# Changes to a minibinder against PasA

The target was the PasA protein from Gammaproteobacteria.

Target sequence: MANLSLTRVNQKLAQAKLLVTGVDEKALTPVHRNSLLEASAFHLVCAYQHYIREVAETYGLKHAIGLQDESDLVKAFDAAKKHPAEAEELAALRSDSTSWLVQLQIYYDSLWQVPKLVTPQTSEELIGLVDLDRAAAAPVTFESVLQWHSKFVALVLRQRETSAEF

Starting binder sequence: QKPTASELIEMAKRAKDPGSREGRRAMNRLQEMLLNGDITDDDGVSEEEVLDFIAAYYDRRSQ

All structures and binding outcomes described here were computed, not measured.

## Round 1: D59A

The first change put alanine at binder D59, a helix 3 residue resting against target A2. D59A left predicted affinity about where it was, so the starting design remained the current lead. Alanine only grazed target M1 and A2, suggesting that the aspartate's contact had been worth little.

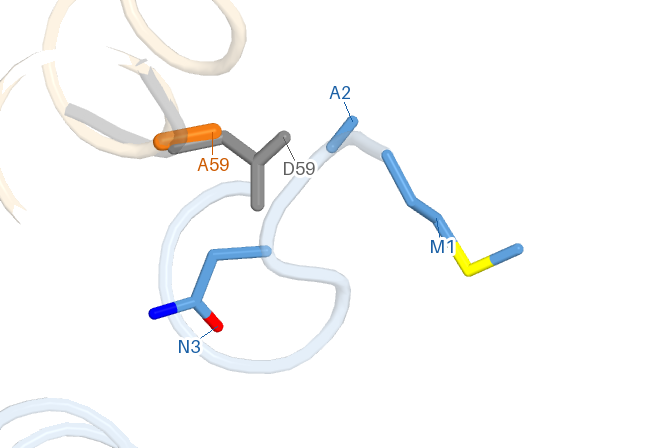
D59A near target M1, A2 and N3, with the old side chain gray, the new one orange and target residues blue. In every panel, a dashed line is a polar contact in that particular model; the text goes by what most predictions agree on, which may be fewer bonds.

## Round 2: S62R

Binder S62, near the end of helix 3, had no lasting target contact. The S62R variant's affinity was estimated to be higher, and it became the current lead. Arginine formed a salt bridge with target E54 and a hydrogen bond to T58. Binder Y58 and R61 also engaged target E161, which lost its bond to binder N28. The longer reach probably helped anchor this end of the helix.

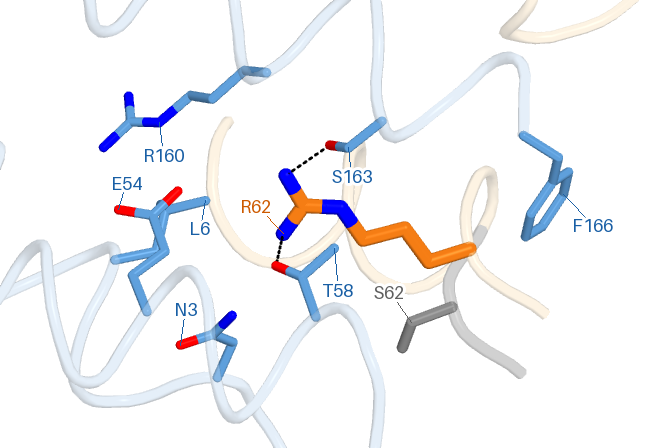
S62R with target E54, T58 and R160.

## Round 3: L35Y

Binder L35, on helix 2, nestled among target N10, L13, V153 and L157, with a backbone hydrogen bond to H149. After L35Y, the binder was predicted to bind far more loosely. Tyrosine hydrogen-bonded to target N10 and R160 but gave up L157 and H149, and binder Y58 and R61 let go of target E161. This largely hydrophobic site seemed ill suited to a rigid, polar-tipped ring.

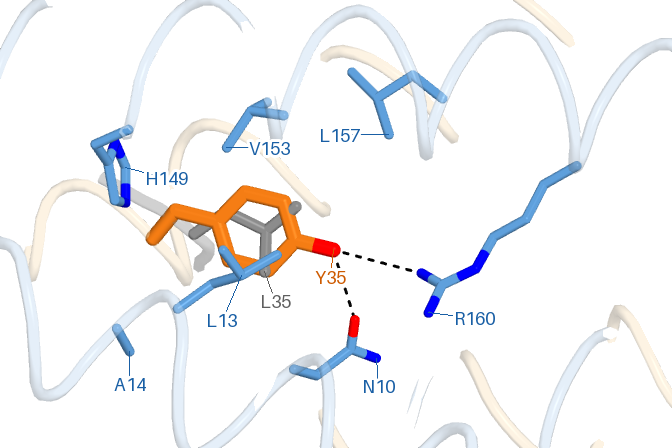
L35Y among target N10, L13, V153, L157 and R160.

## Round 4: N28I/L35M

In the current lead, binder N28 only brushed target L157, while L35 occupied the hydrophobic site. Tighter binding was computed for N28I/L35M, and both changes were carried forward. Isoleucine lay against target E161, methionine retained target L13, V153 and the H149 bond, and binder E32 settled against target L157. A flexible, nonpolar chain may suit position 35, though neither change was tested alone.

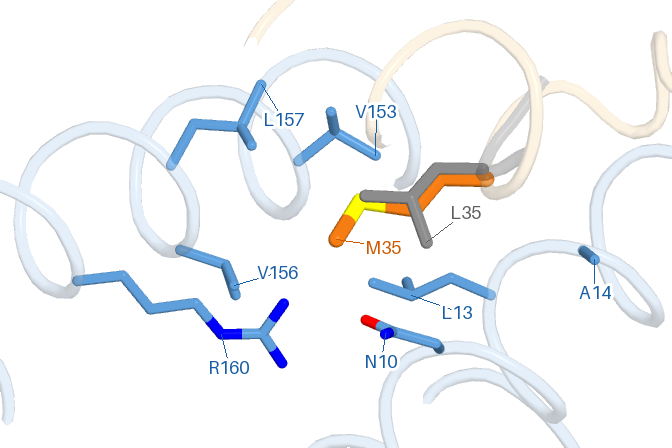
L35M among target N10, L13, V153 and L157.

## Round 5: R24S/Y58W

Binder R24 formed a salt bridge with target E161, while Y58 hydrogen-bonded to that glutamate and leaned on target L6, R160 and A164. R24S/Y58W left predicted affinity essentially unchanged and was not kept. Both polar links disappeared, but tryptophan lay against the same target residues as tyrosine. Its broader ring may have offset the losses, or those links may have mattered little.

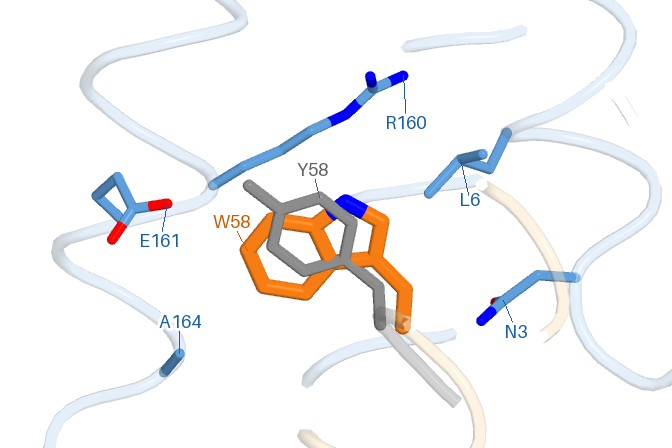
Y58W with target L6, R160, E161 and A164.

## Round 6: A55R

Binder A55, on helix 3, lightly touched target N3, L6 and T7. The A55R variant's affinity was estimated to be close to that of the current lead, which stood. Arginine rested on target N3 without finding a charged partner, which may explain the lack of benefit.

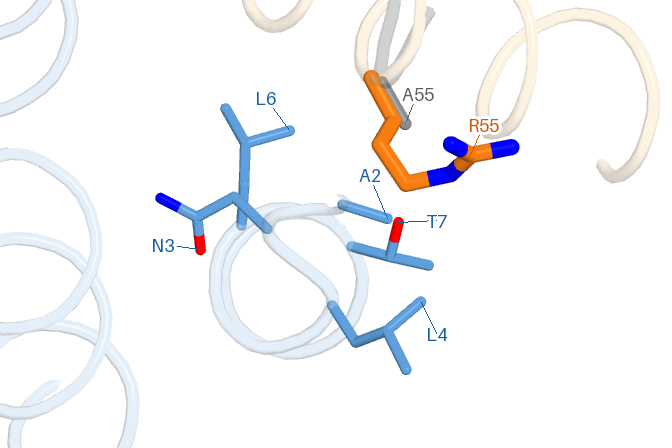
A55R beside target N3, L6 and T7.

## Round 7: I28M/R61K/R62A

Binder I28 contacted target E161, R61 paired with that glutamate and touched target A164, and R62 held target E54 and T58. After I28M/R61K/R62A, the binder was expected to bind more loosely. Methionine added contact with target L157, but lysine kept only A164, and alanine lost E54 and T58. Binder Y58 also lost its hydrogen bond. The missing polar links were a plausible cause, though no change was isolated.

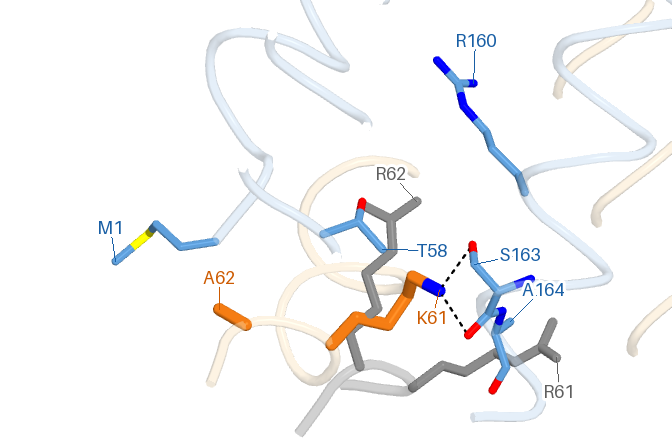
R62A and R61K near target T58, R160 and A164, with the old binder laid onto the new pose.

## Round 8: Q31W

Binder Q31, on helix 2, lay against target L157 and hydrogen-bonded to R160. Far weaker binding was computed for Q31W. The binder could no longer be placed reliably, so there were no new contacts to interpret. Tryptophan may have been too bulky, and it lacks the amide oxygen with which glutamine can accept a hydrogen bond from arginine.

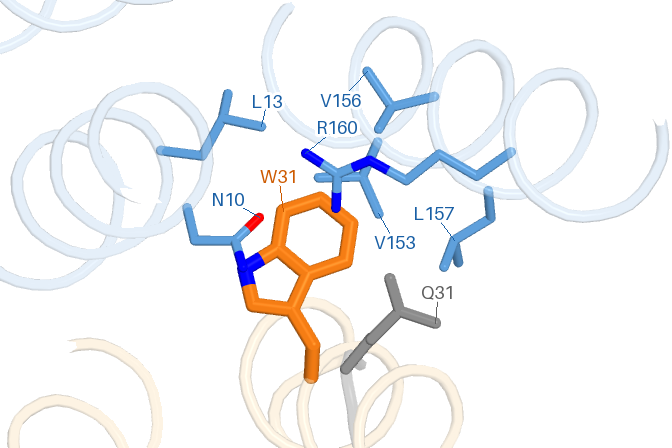
Q31W with target V153, L157 and R160.

## Round 9: Q31L/G37I/D59L

Binder Q31, the partner of target L157 and R160, was changed along with loop residue G37, which skimmed target A14 and L18, and D59, which skimmed target A2 and N3. Q31L/G37I/D59L sharply weakened predicted affinity. Again, no trustworthy arrangement of the complex emerged. Leucine, like tryptophan, cannot accept a hydrogen bond through its side chain, although the other changes could also have contributed.

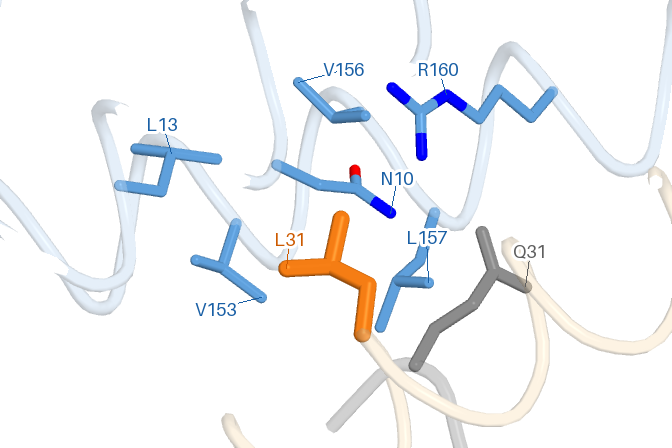
Q31L with target V153, L157 and R160.

## Round 10: R24N/N36Y

Binder R24 paired with target E161, and binder N36 hydrogen-bonded to target K17. The R24N/N36Y variant's affinity was estimated to be lower than the current lead's. Tyrosine spread over target K17, H149 and V153 and bonded to S150 instead, while position 24 lost contact. Binder Y58 and R61 also lost their bonds to target E161. The added surface apparently did not repay these polar losses.

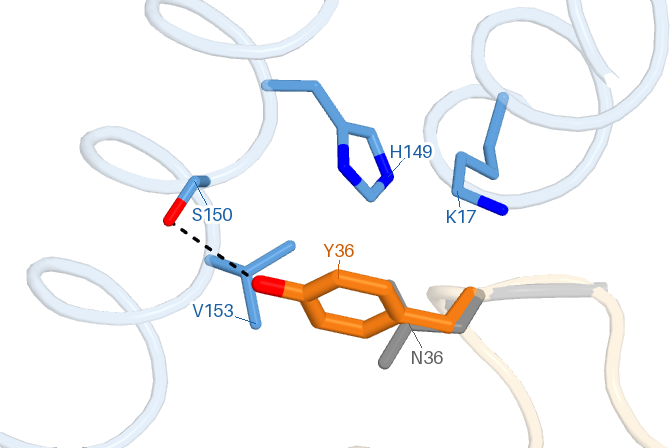
N36Y among target K17, H149, S150 and V153.

## Round 11: E32L/E47H/I54L

Binder E32 rested on target L157, E47 grazed target A14, and I54 grazed target L6 and N10. After E32L/E47H/I54L, the binder was predicted to hold less tightly. Each new residue made much the same contacts, so these did not explain the result. Farther away, binder R61 traded its salt bridge with target E161 for a bond to the target A164 backbone, a possible indirect cost.

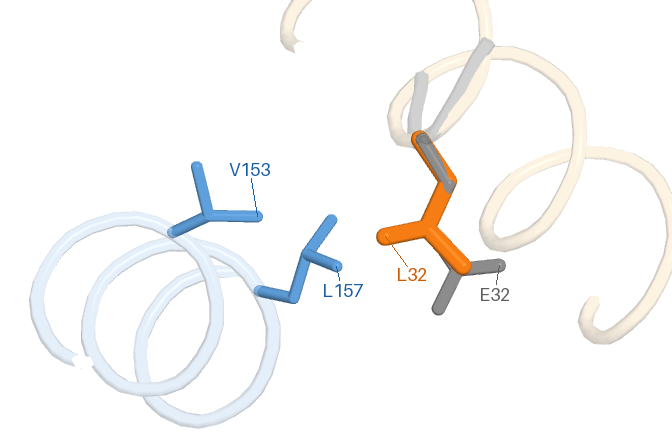
E32L beside target V153 and L157.

## Round 12: G37A/I54L

Binder G37 made glancing contact with target A14 and L18, as binder I54 did with target L6 and N10. Weaker binding was computed for G37A/I54L. Alanine pressed against target L18 and leucine stayed peripheral, while binder R61 lost its salt bridge and R62 its bond to target T58. The loop may need glycine's flexibility, but I54L, shared with the previous round, could equally have been responsible.

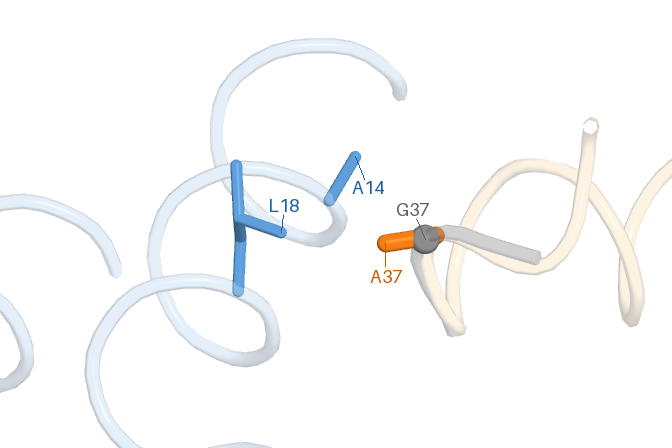
G37A beside target A14 and L18.

## Round 13: D59E

Binder D59 sat at the fringe of target A2 and N3. D59E made no appreciable difference to predicted affinity and was not retained. Glutamate merely brushed target M1. Together with the alanine result, this suggested that the target asked little of this position.

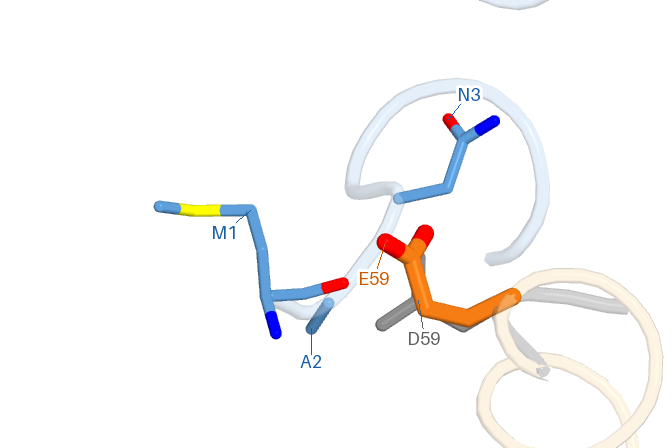
D59E near target M1, A2 and N3.

## Round 14: E32Y/L34N/R62K

Binder E32 touched target L157, L34 leaned on target N10, and R62 engaged target E54 and T58. Affinity for E32Y/L34N/R62K was estimated to be near that of the current lead, which stayed in place. Tyrosine covered target V153 and L157, asparagine hydrogen-bonded to target N10, and lysine bonded to the target T58 backbone without the E54 salt bridge. Gains and losses may have cancelled.

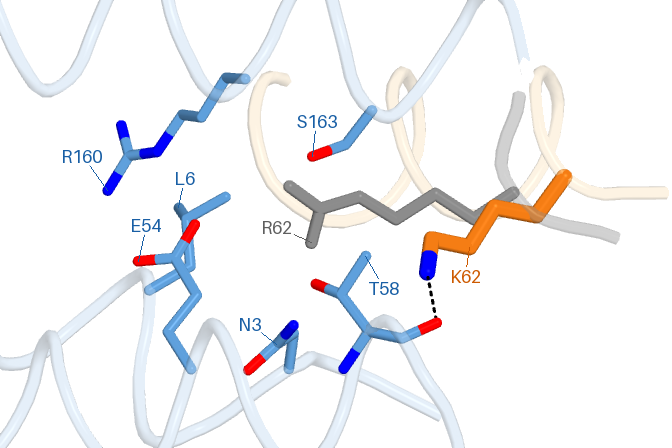
R62K with target E54, T58 and R160.

## Round 15: Q1S/L51N/D52A

Binder L51, on helix 3, lay against target T7 and Q11, whereas binder Q1 and D52 had no persistent contacts. After Q1S/L51N/D52A, the binder was predicted to bind more tightly and became the current lead. Asparagine hydrogen-bonded to target N10 and the T7 backbone, and binder M35 gained contact with target N10 and L157. An amide plausibly suited this polar patch better than leucine, although the other changes may have helped, for example through alanine's preference for helices.

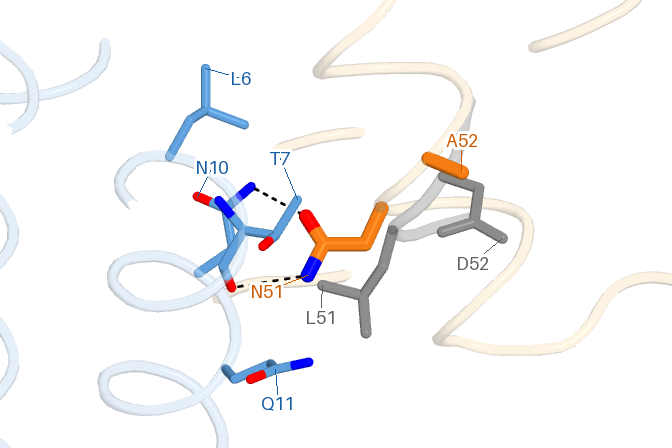
L51N and D52A near target T7, N10 and Q11.

## Round 16: M35K/D59K

Binder M35 now sat among target N10, L13, V153 and L157, with backbone bonds to A14 and H149, while binder D59 grazed target N3. Much weaker binding was computed for M35K/D59K. The binder shifted, its K59 made no lasting contact, and its N51 lost the bond to target T7. Binder K35 hydrogen-bonded to target N10 but lay close to R160. Placing a positive charge in a hydrophobic site, next to another positive charge, was the likeliest cause.

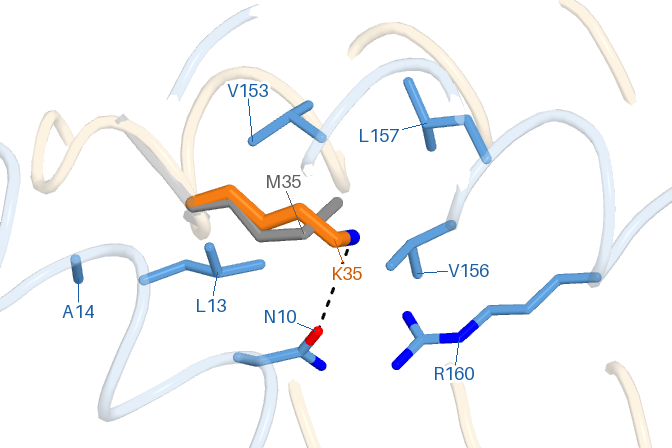
M35K among target N10, L13, V153 and R160.

## Round 17: I54Y/Q63K

Binder I54 lightly touched target L6 and N10, and the binder's terminal Q63 had no regular partner. I54Y/Q63K lowered predicted affinity. Tyrosine leaned on target L6 and R160, while lysine stayed free. Binder Y58 switched its hydrogen bond from target E161 to S163, so the new ring may have crowded its neighbour one helical turn away.

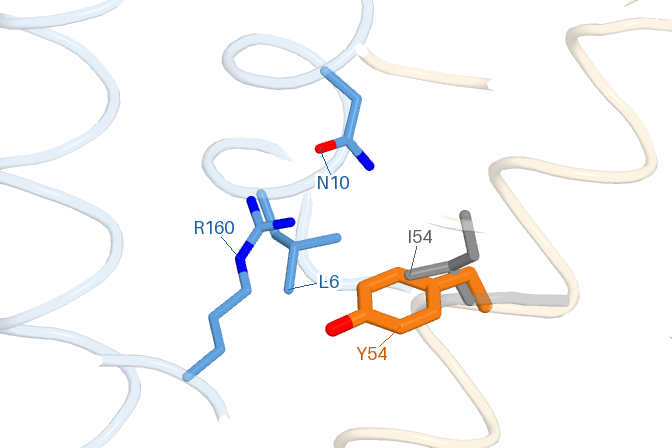
I54Y with target L6, N10 and R160.

## Round 18: N51G/R61L

Binder N51 hydrogen-bonded to target T7 and N10, while R61 paired with target E161 and touched A164. The N51G/R61L variant's estimated affinity fell below the current lead's. Glycine lost contact, leucine only skimmed target A164, and binder Y58 lost its bond to target E161. These losses probably outweighed a regained salt bridge between binder R62 and target E54.

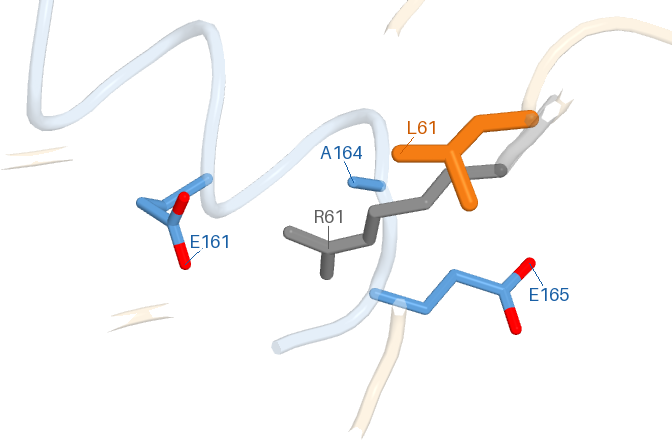
R61L near target E161, A164 and E165.

## Round 19: A55L/R61N

Binder A55 grazed target L6 and T7, and binder R61 engaged target E161 and A164. After A55L/R61N, the binder was expected to bind more weakly. Leucine lay against target A2, N3 and L6, but asparagine made no salt bridge, and binder N51 lost its bond to target T7. The extra nonpolar contact apparently could not replace those links, though either change could have been at fault.

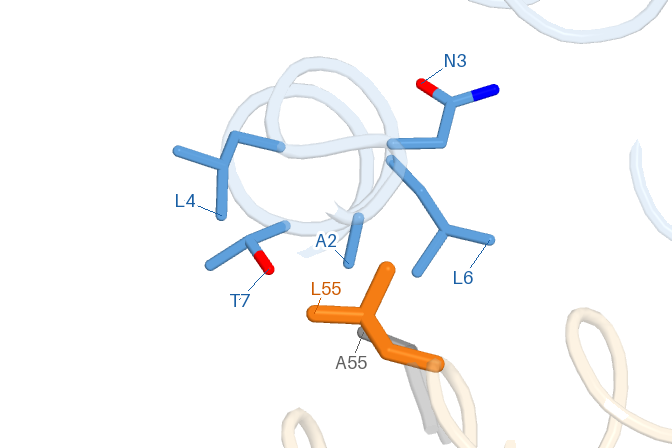
A55L beside target A2, N3, L6 and T7.

## The best design and what PasA wants from a binder

The best design came from round 15. It carried Q1S/N28I/L35M/L51N/D52A/S62R, had a confidently modelled interface, and was predicted to bind far better than the starting design.

Final sequence: SKPTASELIEMAKRAKDPGSREGRRAMIRLQEMLMNGDITDDDGVSEEEVNAFIAAYYDRRRQ

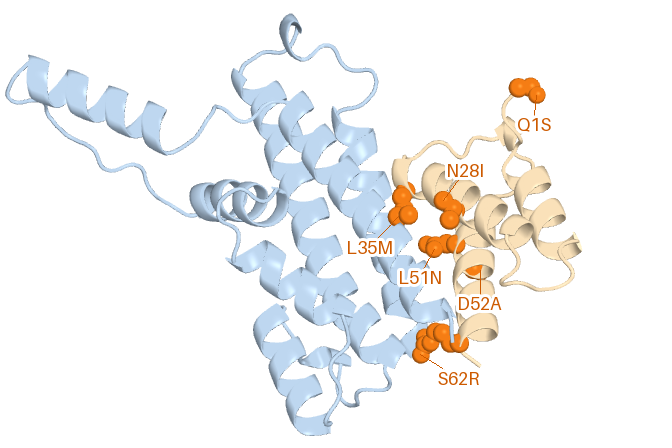
The final complex, with the target pale blue, the binder pale orange and side chains that differ from the start as orange spheres.

On binder helix 2, the predictions favored a nonpolar, nonaromatic side chain such as methionine at position 35, against target L13, V153 and L157. They also favored glutamine at 31, hydrogen-bonded to target R160. Binder N36 added a bond to target K17, while positions 32 and 34 tolerated the combination of tyrosine and asparagine.

On helix 3, they favored a small amide at 51 for target T7 and N10, an aromatic ring at 58 over target L6, R160 and A164, and arginine at 61 for target E161. Every variant replacing binder R61 fared worse, although each carried other changes. Position 62 suited a long, basic side chain reaching target T58. Its salt bridge to target E54 was absent from the final model and seemed dispensable.

The predictions argued most strongly against variants with tyrosine or lysine at binder position 35 or without Q31, and also against those altering G37 or I54. Overall, they favored filling the hydrophobic site and preserving the polar links around it over adding bulk at the edges.